# Side-chain substitutions in a nanobody against a bacterial TIR domain

The surface this nanobody covers, on a TIR domain-containing protein from Betaproteobacteria, is a patch of loops and adjoining helices where nonpolar side chains sit among charged ones. Every structure here is a model, and every effect on binding is a computed estimate that has not been tested experimentally.

Target sequence: MAAKTNKVFVSFALRDIKLRDQLLEQLNKEQTGFSFVDMPVKQSWEPAWKEECRDKVTGCDGVIALITKNVVRADGQLWEIRCAYEGRMPVLLLHGDAEKLPSKLPDPVGDREIDSWTWPTISTFLNRL

Starting nanobody: QVQLQESGGGLVQPGGSLRLSCAASGSVSSNYDMGWYRQAPGKQREPVAISYSGESPWYAEPVKGRFTISRDNAQNKVYLQMNSLKPEDTAVYYCWLINIDATDGSWGQGTQVTVSS

Folding the sequences together gives this model.
């Protein structure tokens, strides 16, 4: 078993940064015992960035991803999520807003279940890490 | 391809002001987001302010009320008015632009802002 790092990676599309701020504000108010990290500069075209991203994602205990329709063209976010699933990490996909999503999103999200953004959902996920 | 050129950085005393400018040239579409990131010594690059096409701007919490982003769509420029500057604002400030339909953005080379007495 890999040692716990007490880090959770937060994945979001750049156009959803306001939602990321809301999530981090909520998380920082709670004494969860986790640090929340992300990659603020997305460079999905660069192989070196992709390797750094994989290392950073898989160095965490789990991933929370905010999903909106913006995920469709968010190659950086999609890579983060792909790294998480390929690394067999716990992943929580959250609806970032109330807008209806397409029934199928790009891989690796596909038709995976996306949960409501509520504190009980997030808290349950974090407690299982 | 899009080329970005920042200007307006410099040394300023605490409480002072600076105005950064970023000019975009090349393959800029009619619809794009543009903004500013910064990197302080020993820290990761972080977003500061973003001018979304057709939406209100976003500001990071440490700069709200002190920084104002504005945009000149005719000249494909974005400005960052930085007031009430603090030593913790010391960083290299990078301009950034992404055309709305693109998956990747472009970055400037950065301009140094130093807030020190």
């Amino acid at each position: 078993m890999a040692a716990k790092t007490n880090k959770v990676f937060v994945s979001f599309a750049l156009r959803d940064i306001k939602l990321r701020d809301q999530l981090l504000e909520q998380l920082n108010k709670e004494q969860t015992g986790f640090s929340f990290v992300d990659m603020p500069v997305k460079q999905s075209w660069e192989p070196a960035w992709k390797e750094e991203c994989r290392d950073k994602v898989t160095g965490c205990d789990g991933v929370i991803a905010l999903i909106t329709k913006n995920v469709v063209r968010a190659d950086g976010q999609l890579w983060e999520i792909r790294c998480a699933y390929e690394g067999r990490m716990p992943v929580l996909l959250l609806h970032g807003d109330a807008e209806k999503l397409p029934s199928k999103l790009p891989d690796p999200v596909g038709d995976r279940e996306i949960d409501s953004w509520t504190w009980p959902t997030i808290s349950t996920f974090l407690n299982r890490l | 391809q899009v080329q970005l050129q920042e200007s307006g950085g410099g040394l300023v005393q605490p409480g002072g002001s600076l105005r950064l400018s970023c000019a975009a040239s090349g393959s800029v579409s009619s619809n794009y987001d543009m903004g500013w990131y910064r990197q302080a010594p020993g820290k990761q690059r972080e977003p500061v302010a973003i001018s979304y096409s057709g939406e209100s701007p976003w500001y990071a919490e440490p700069v709200k009320g002190r920084f104002t982003i504005s945009r000149d769509n005719a000249q494909n420029k974005v400005y960052l008015q930085m007031n009430s500057l603090k030593p913790e604002d010391t960083a290299v400030y990078y301009c950034w632009l992404i055309n709305i339909d693109a998956t990747d953005g472009s970055w400037g080379q950065g301009t140094q802002v130093t807030v020190s007495s």

At the start, the binder's CDR2 lies against target Leu14, Arg15, Ile17, Lys18 and Asp21, and Asp33 in CDR1 forms a salt bridge with that arginine. CDR3 reaches target Leu14, Arg15, Arg73 and Asp75, while framework Tyr37 and Trp107 rest on target Val41. Each round makes one substitution in the baseline, meaning the best binder so far.

Round 1. The substitution p.Ser53Val replaces a CDR2 serine that has no stable target contact. Compared with the starting design, the predicted binding outcome is a gain, and this becomes the baseline. Val53 makes a backbone hydrogen bond to target Arg15, and binder Trp96 picks up target Val41. Valine's side chain cannot hydrogen-bond, so its branched shape may help by restricting the loop's conformation.

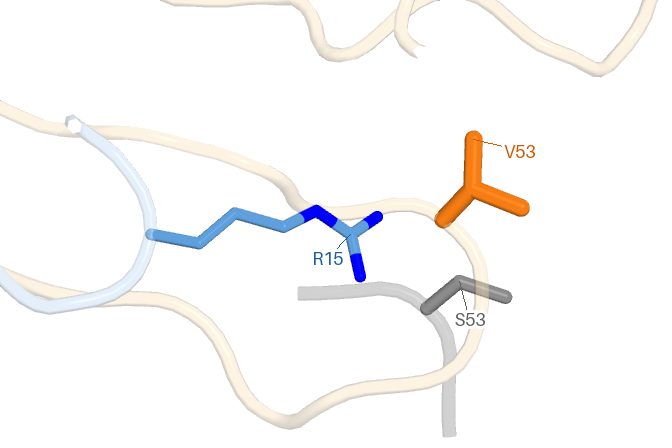
The p.Ser53Val site with target Arg15; close-ups show the old side chain in gray, the new one in orange and target residues in blue. The close-ups each come from a single predicted structure, whose polar contacts are dashed; the text follows the consensus of the predictions, so the two can differ.

Round 2. In CDR3, p.Thr103Trp enlarges a residue resting against target Asp75. When it enters the baseline, predicted binding declines, so threonine stays. The tryptophan touches target Ala74 as well as Asp75, but binder Asp101 loses its salt bridge to target Arg73 and binder Trp96 leaves target Val41. The bulky ring probably gains local packing at its neighbors' expense.

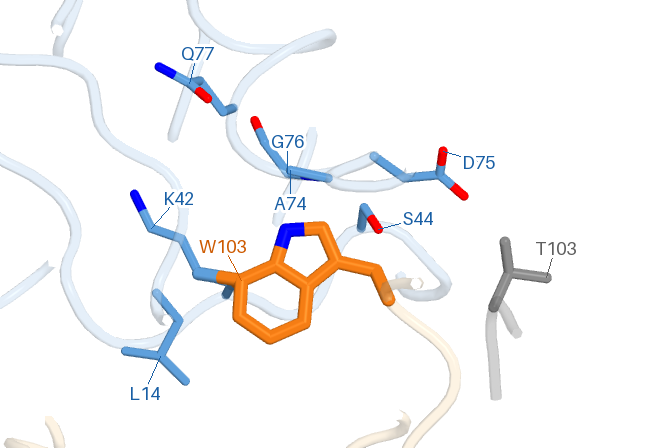
The p.Thr103Trp site, with the old binder laid onto the new pose, among target residues including Ala74 and Asp75.

Round 3. With p.Trp58Glu, an acid replaces the CDR2 ring that lies across target Ile17, Lys18 and Asp21 and hydrogen-bonds to the aspartate. This binder is predicted to fall far short of the baseline and is dropped. It has no reliable modeled placement, so its contacts are unknown. Losing a broad packing surface and putting negative charge near target Asp21 are both plausible costs.

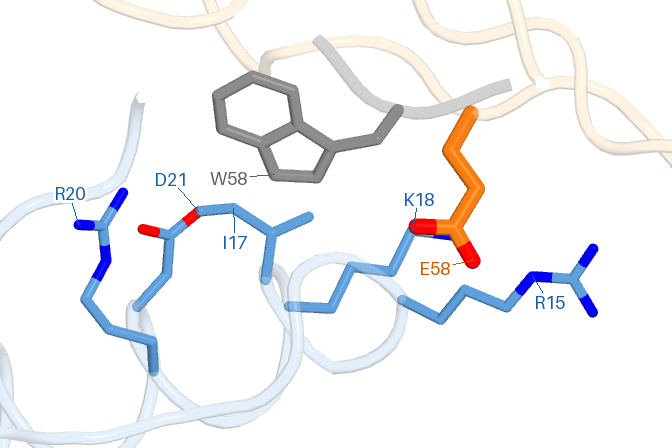
The p.Trp58Glu site with target Arg15, Ile17, Lys18, Arg20 and Asp21.

Round 4. The substitution p.Asp104Met removes a CDR3 charge that only grazes target Trp45. The computed outcome against the baseline is a wash, and aspartate stays. Methionine is just as marginal a contact, so its nonpolar chain apparently finds little to cover. Elsewhere, binder Trp107 gains a hydrogen bond to target Gln43, while binder Trp96 loses target Val41.

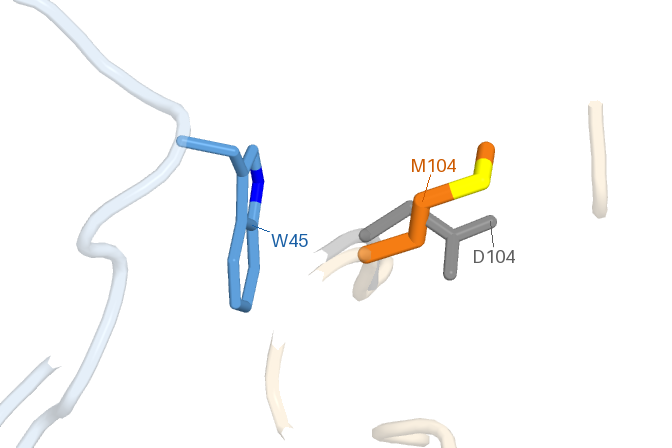
The p.Asp104Met site beside target Trp45.

Round 5. Also in CDR3, p.Ala102Glu changes an alanine that brushes target Arg73. Modeled binding weakens relative to the baseline, and alanine is retained. Glutamate forms no salt bridge with that arginine. CDR3 gains contacts with target Arg15 and Trp45, but binder Tyr52 loses its hydrogen bond to target Leu14, and binder Val53 and Glu55 lose their polar links to target Arg15. Those CDR2 losses seem to outweigh the gains.

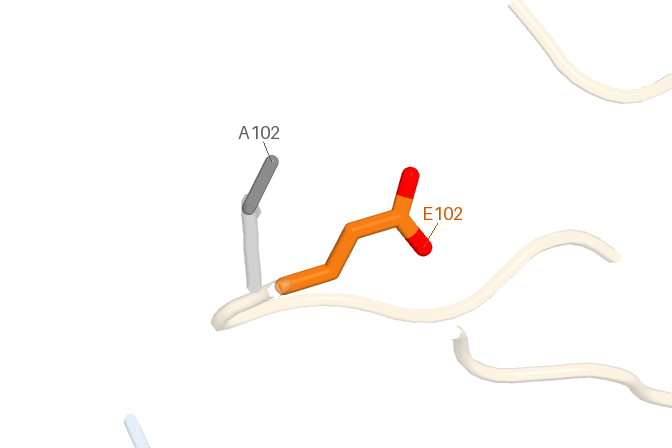
The p.Ala102Glu site, with no target residue close enough to draw.

Round 6. The substitution p.Leu97Val shortens a CDR3 side chain at the fringe of target Trp45. The variant is predicted to perform like the baseline and is not adopted. Valine has no lasting target contact. Binder Gln44 hydrogen-bonds to the backbone of target Asp38, and binder Arg45 meets target Val41 and Gln43, perhaps offsetting the loss of the hydrogen bond gained in round 1.

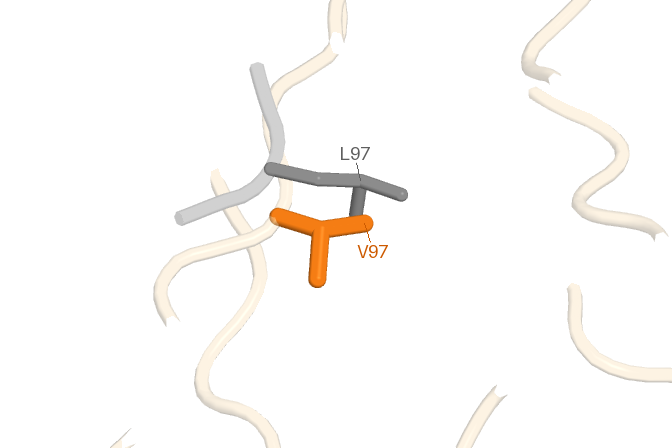
The p.Leu97Val site, with no target residue in drawing range.

Round 7. With p.Trp58Lys, a flexible cation replaces the CDR2 ring covering target Ile17, Lys18 and Asp21. The predicted outcome is a large loss against the baseline, and tryptophan stays. No dependable bound arrangement emerges. Lysine could in principle pair with the aspartate, but both charges fare badly here, which points to the missing ring as the problem.

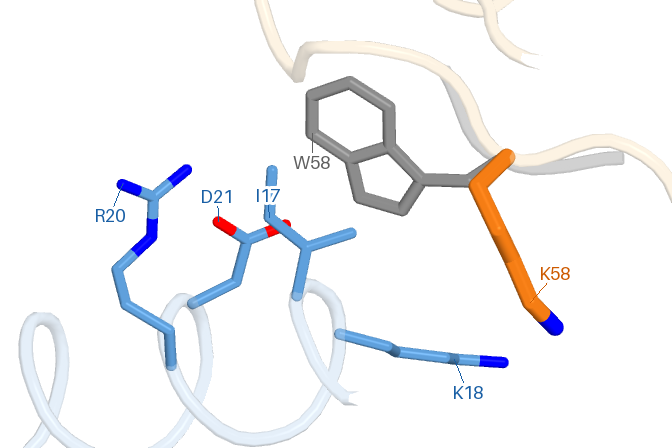
The p.Trp58Lys variant laid onto the earlier pose, with target Ile17, Lys18, Arg20 and Asp21.

Round 8. In CDR2, p.Tyr52Trp replaces a tyrosine that leans on target Arg15 and hydrogen-bonds to the backbone of target Leu14. Predicted binding holds steady, and the baseline is unchanged. Tryptophan packs against both residues without that bond. Binder Arg45 and Asp104 gain packing, binder Trp96 and Trp107 lose some, and the salt bridge to target Arg73 disappears. A larger aromatic seems tolerable, with the changes roughly canceling.

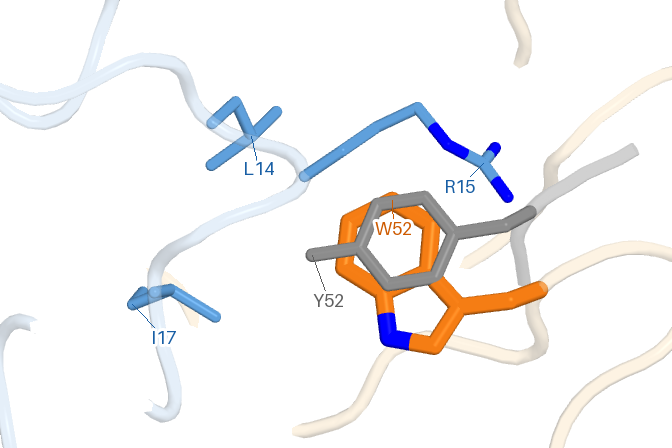
The p.Tyr52Trp site with target Leu14, Arg15 and Ile17.

Round 9. The substitution p.Ile50Leu moves the branch point of a CDR2 side chain touching target Leu14. This binder is expected to underperform the baseline and is set aside. Leucine reaches target Leu14 and Ile17, and hydrogen bonds appear elsewhere to target Pro40 and Lys18. However, binder Trp96 leaves target Val41 and the salt bridge to target Arg73 breaks. Round 8 tolerates both losses, so the contacts do not fully explain this result.

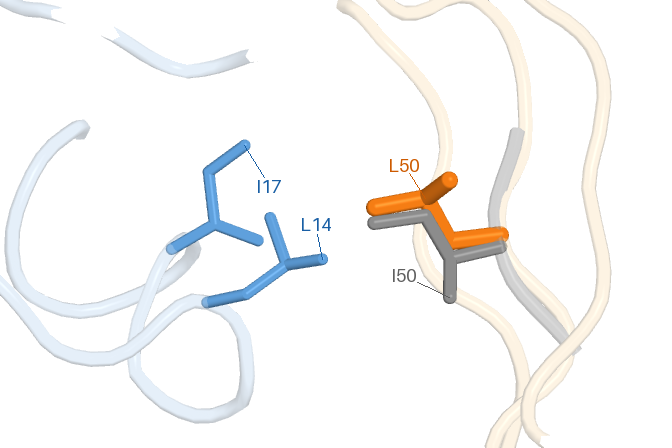
The p.Ile50Leu site with target Leu14 and Ile17.

Round 10. At the end of CDR3, p.Ser106Gly removes a side chain that scarcely meets target Trp45. Against the baseline, the modeled result is a wash, and serine stays. Glycine is equally peripheral, although binder Ile98 now touches target Leu14. The serine hydroxyl probably contributes little.

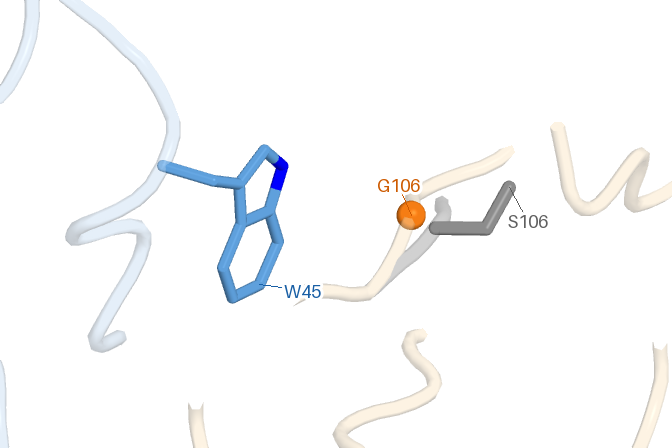
The p.Ser106Gly site beside target Trp45.

Round 11. With p.Tyr52Phe, the CDR2 tyrosine that rests on target Arg15 and hydrogen-bonds to the backbone of target Leu14 loses its hydroxyl. Predicted binding improves, making this the new baseline. Phenylalanine fits against target Leu14, Arg15 and Ile17. Binder Ser56 gains hydrogen bonds to target Lys18 and binder Arg45 meets target Val41, while binder Trp96 and Trp107 shed some packing. A wholly nonpolar ring may suit this patch better than tyrosine or the bulkier tryptophan, even at the price of a hydrogen bond.

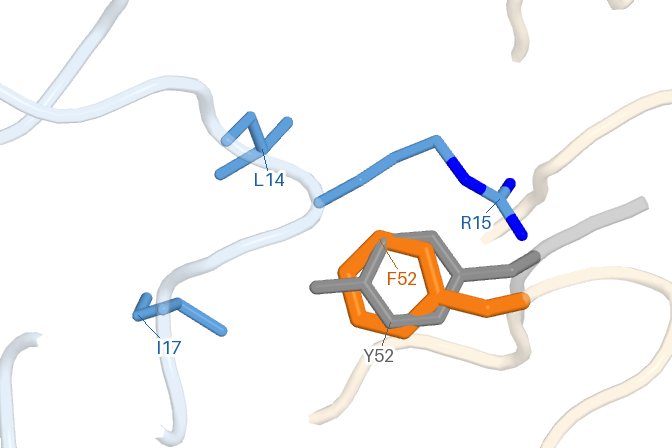
The p.Tyr52Phe site with target Leu14, Arg15 and Ile17.

Round 12. The substitution p.Ile98Lys puts a charge at a CDR3 position with no persistent target contact. The variant is predicted to outperform the baseline and takes its place. Lysine makes no stable contact either, but binder Asp104 now packs against target Gln43 and hydrogen-bonds to the backbone and side chain of target Ser44. The benefit looks indirect, possibly through a change in how CDR3 sits.

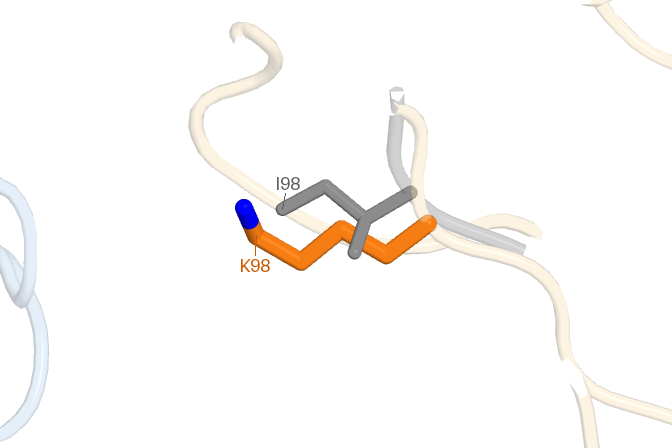
The p.Ile98Lys site, with no target residue near enough to show.

Round 13. In CDR2, p.Phe52Ile swaps the ring lying on target Leu14, Arg15 and Ile17 for a branched aliphatic group. The computed outcome is a large loss, so the baseline stands. The model cannot place this binder with confidence. Hydrophobicity alone appears insufficient, and the ring's reach and flatness probably matter.

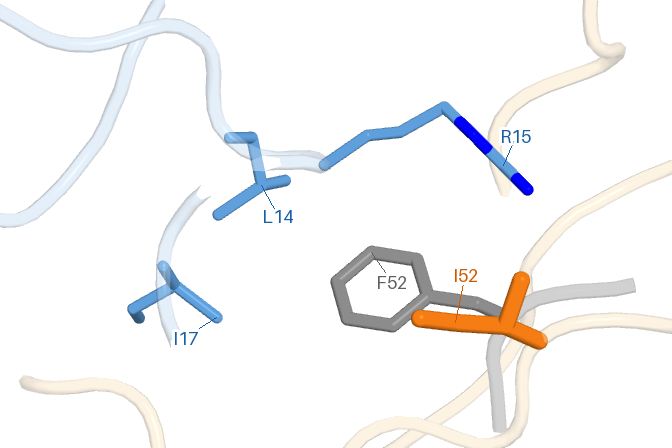
The p.Phe52Ile variant laid onto the earlier pose, with target Leu14, Arg15 and Ile17.

Round 14. The substitution p.Trp58Arg replaces the CDR2 indole that contacts target Ile17 and Lys18 and hydrogen-bonds to target Asp21. When it enters the baseline, predicted binding drops sharply, and it is discarded. There is no trustworthy pose to inspect. Arginine offers a flat group and hydrogen-bond donors, but presumably cannot replace the indole's rigid nonpolar face.

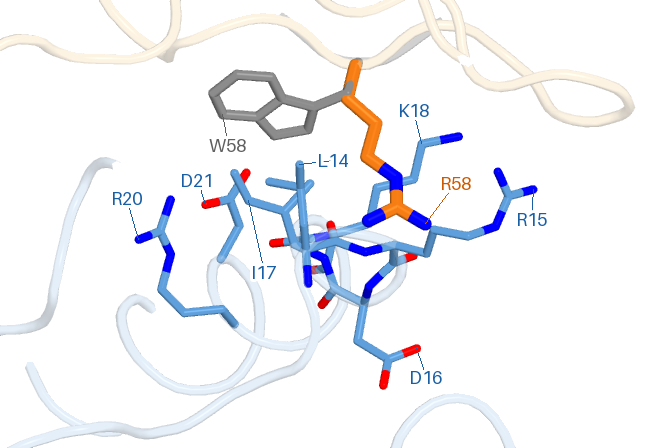
The p.Trp58Arg variant laid onto the earlier pose, with target residues including Ile17, Lys18 and Asp21.

Round 15. With p.Ile50Val, the CDR2 side chain against target Leu14 becomes one carbon smaller. This binder is predicted to underperform the baseline, so isoleucine stays. Valine makes no consistent target contact, and binder Asp104 loses its packing with target Gln43 and its bonds to the backbone of target Ser44 and Trp45. Together with the leucine result, this suggests that both length and branching count.

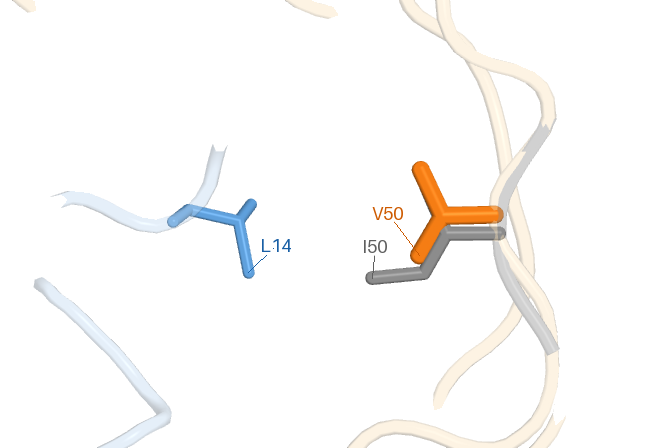
The p.Ile50Val site beside target Leu14.

Round 16. The substitution p.Phe52Leu puts an aliphatic chain where the CDR2 ring meets target Leu14, Arg15 and Ile17. The predicted outcome is a loss, and the baseline is kept. Leucine only skims target Arg15 and Lys18. New contacts from binder Pro47 to target Ile17 and from binder Ile100 to target Arg15 apparently fail to make up for the ring.

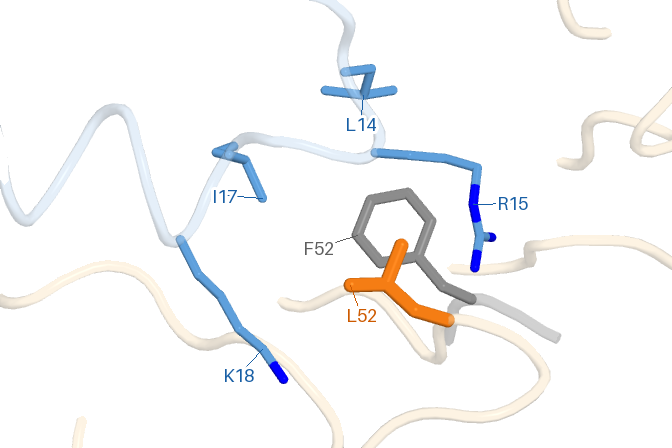
The p.Phe52Leu site with target Leu14, Arg15, Ile17 and Lys18.

Round 17. With p.Phe52Ser, a small polar group replaces the same ring over target Leu14, Arg15 and Ile17. Modeled binding declines steeply from the baseline, and phenylalanine stays. No convincing pose is found, plausibly because serine is too small and polar to cover the patch.

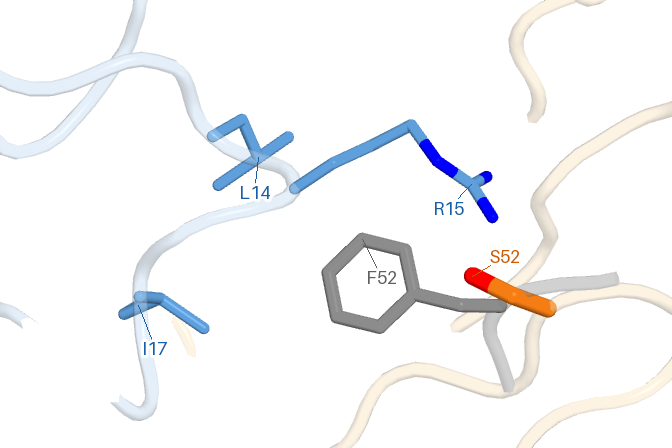
The p.Phe52Ser variant laid onto the earlier pose, with target Leu14, Arg15 and Ile17.

The best design overall comes from round 12 and carries p.Ser53Val, p.Tyr52Phe and p.Ile98Lys. It is predicted to bind far better than the start, with a confidently modeled interface.

Final nanobody: QVQLQESGGGLVQPGGSLRLSCAASGSVSSNYDMGWYRQAPGKQREPVAISFVGESPWYAEPVKGRFTISRDNAQNKVYLQMNSLKPEDTAVYYCWLKNIDATDGSWGQGTQVTVSS

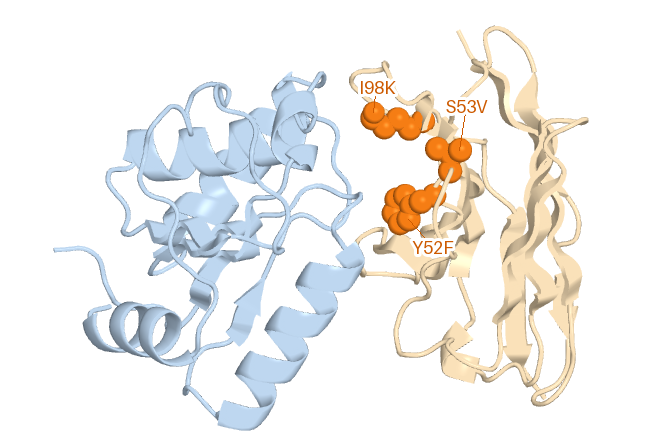
The whole final complex, with the target pale blue, the binder pale orange and side chains that differ from the start as orange spheres.

For this target, the predictions favor closely fitted CDR2 packing over the stretch from target Leu14 to Asp21. That means tryptophan at binder position 58, an aromatic at 52 (phenylalanine does best of those tried) and isoleucine at 50. Valine at 53 and lysine at 98 are also favored, probably through loop shape.

Around that core, the final model pairs binder Asp33 and Glu55 with target Arg15, and binder Asp101 with target Arg73. Binder Tyr37, Arg45 and Trp107 cover target Val41. None of these is substituted, so their importance is inferred from contacts. Binder Asp104 engages target Gln43 through Trp45, although methionine is tolerated there in an earlier baseline.

The predictions argue against charged residues at binder position 58, nonaromatic ones at 52, leucine or valine at 50, glutamate at 102 and tryptophan at 103. They favor preserving the fit of the whole interface over adding contacts at a single site.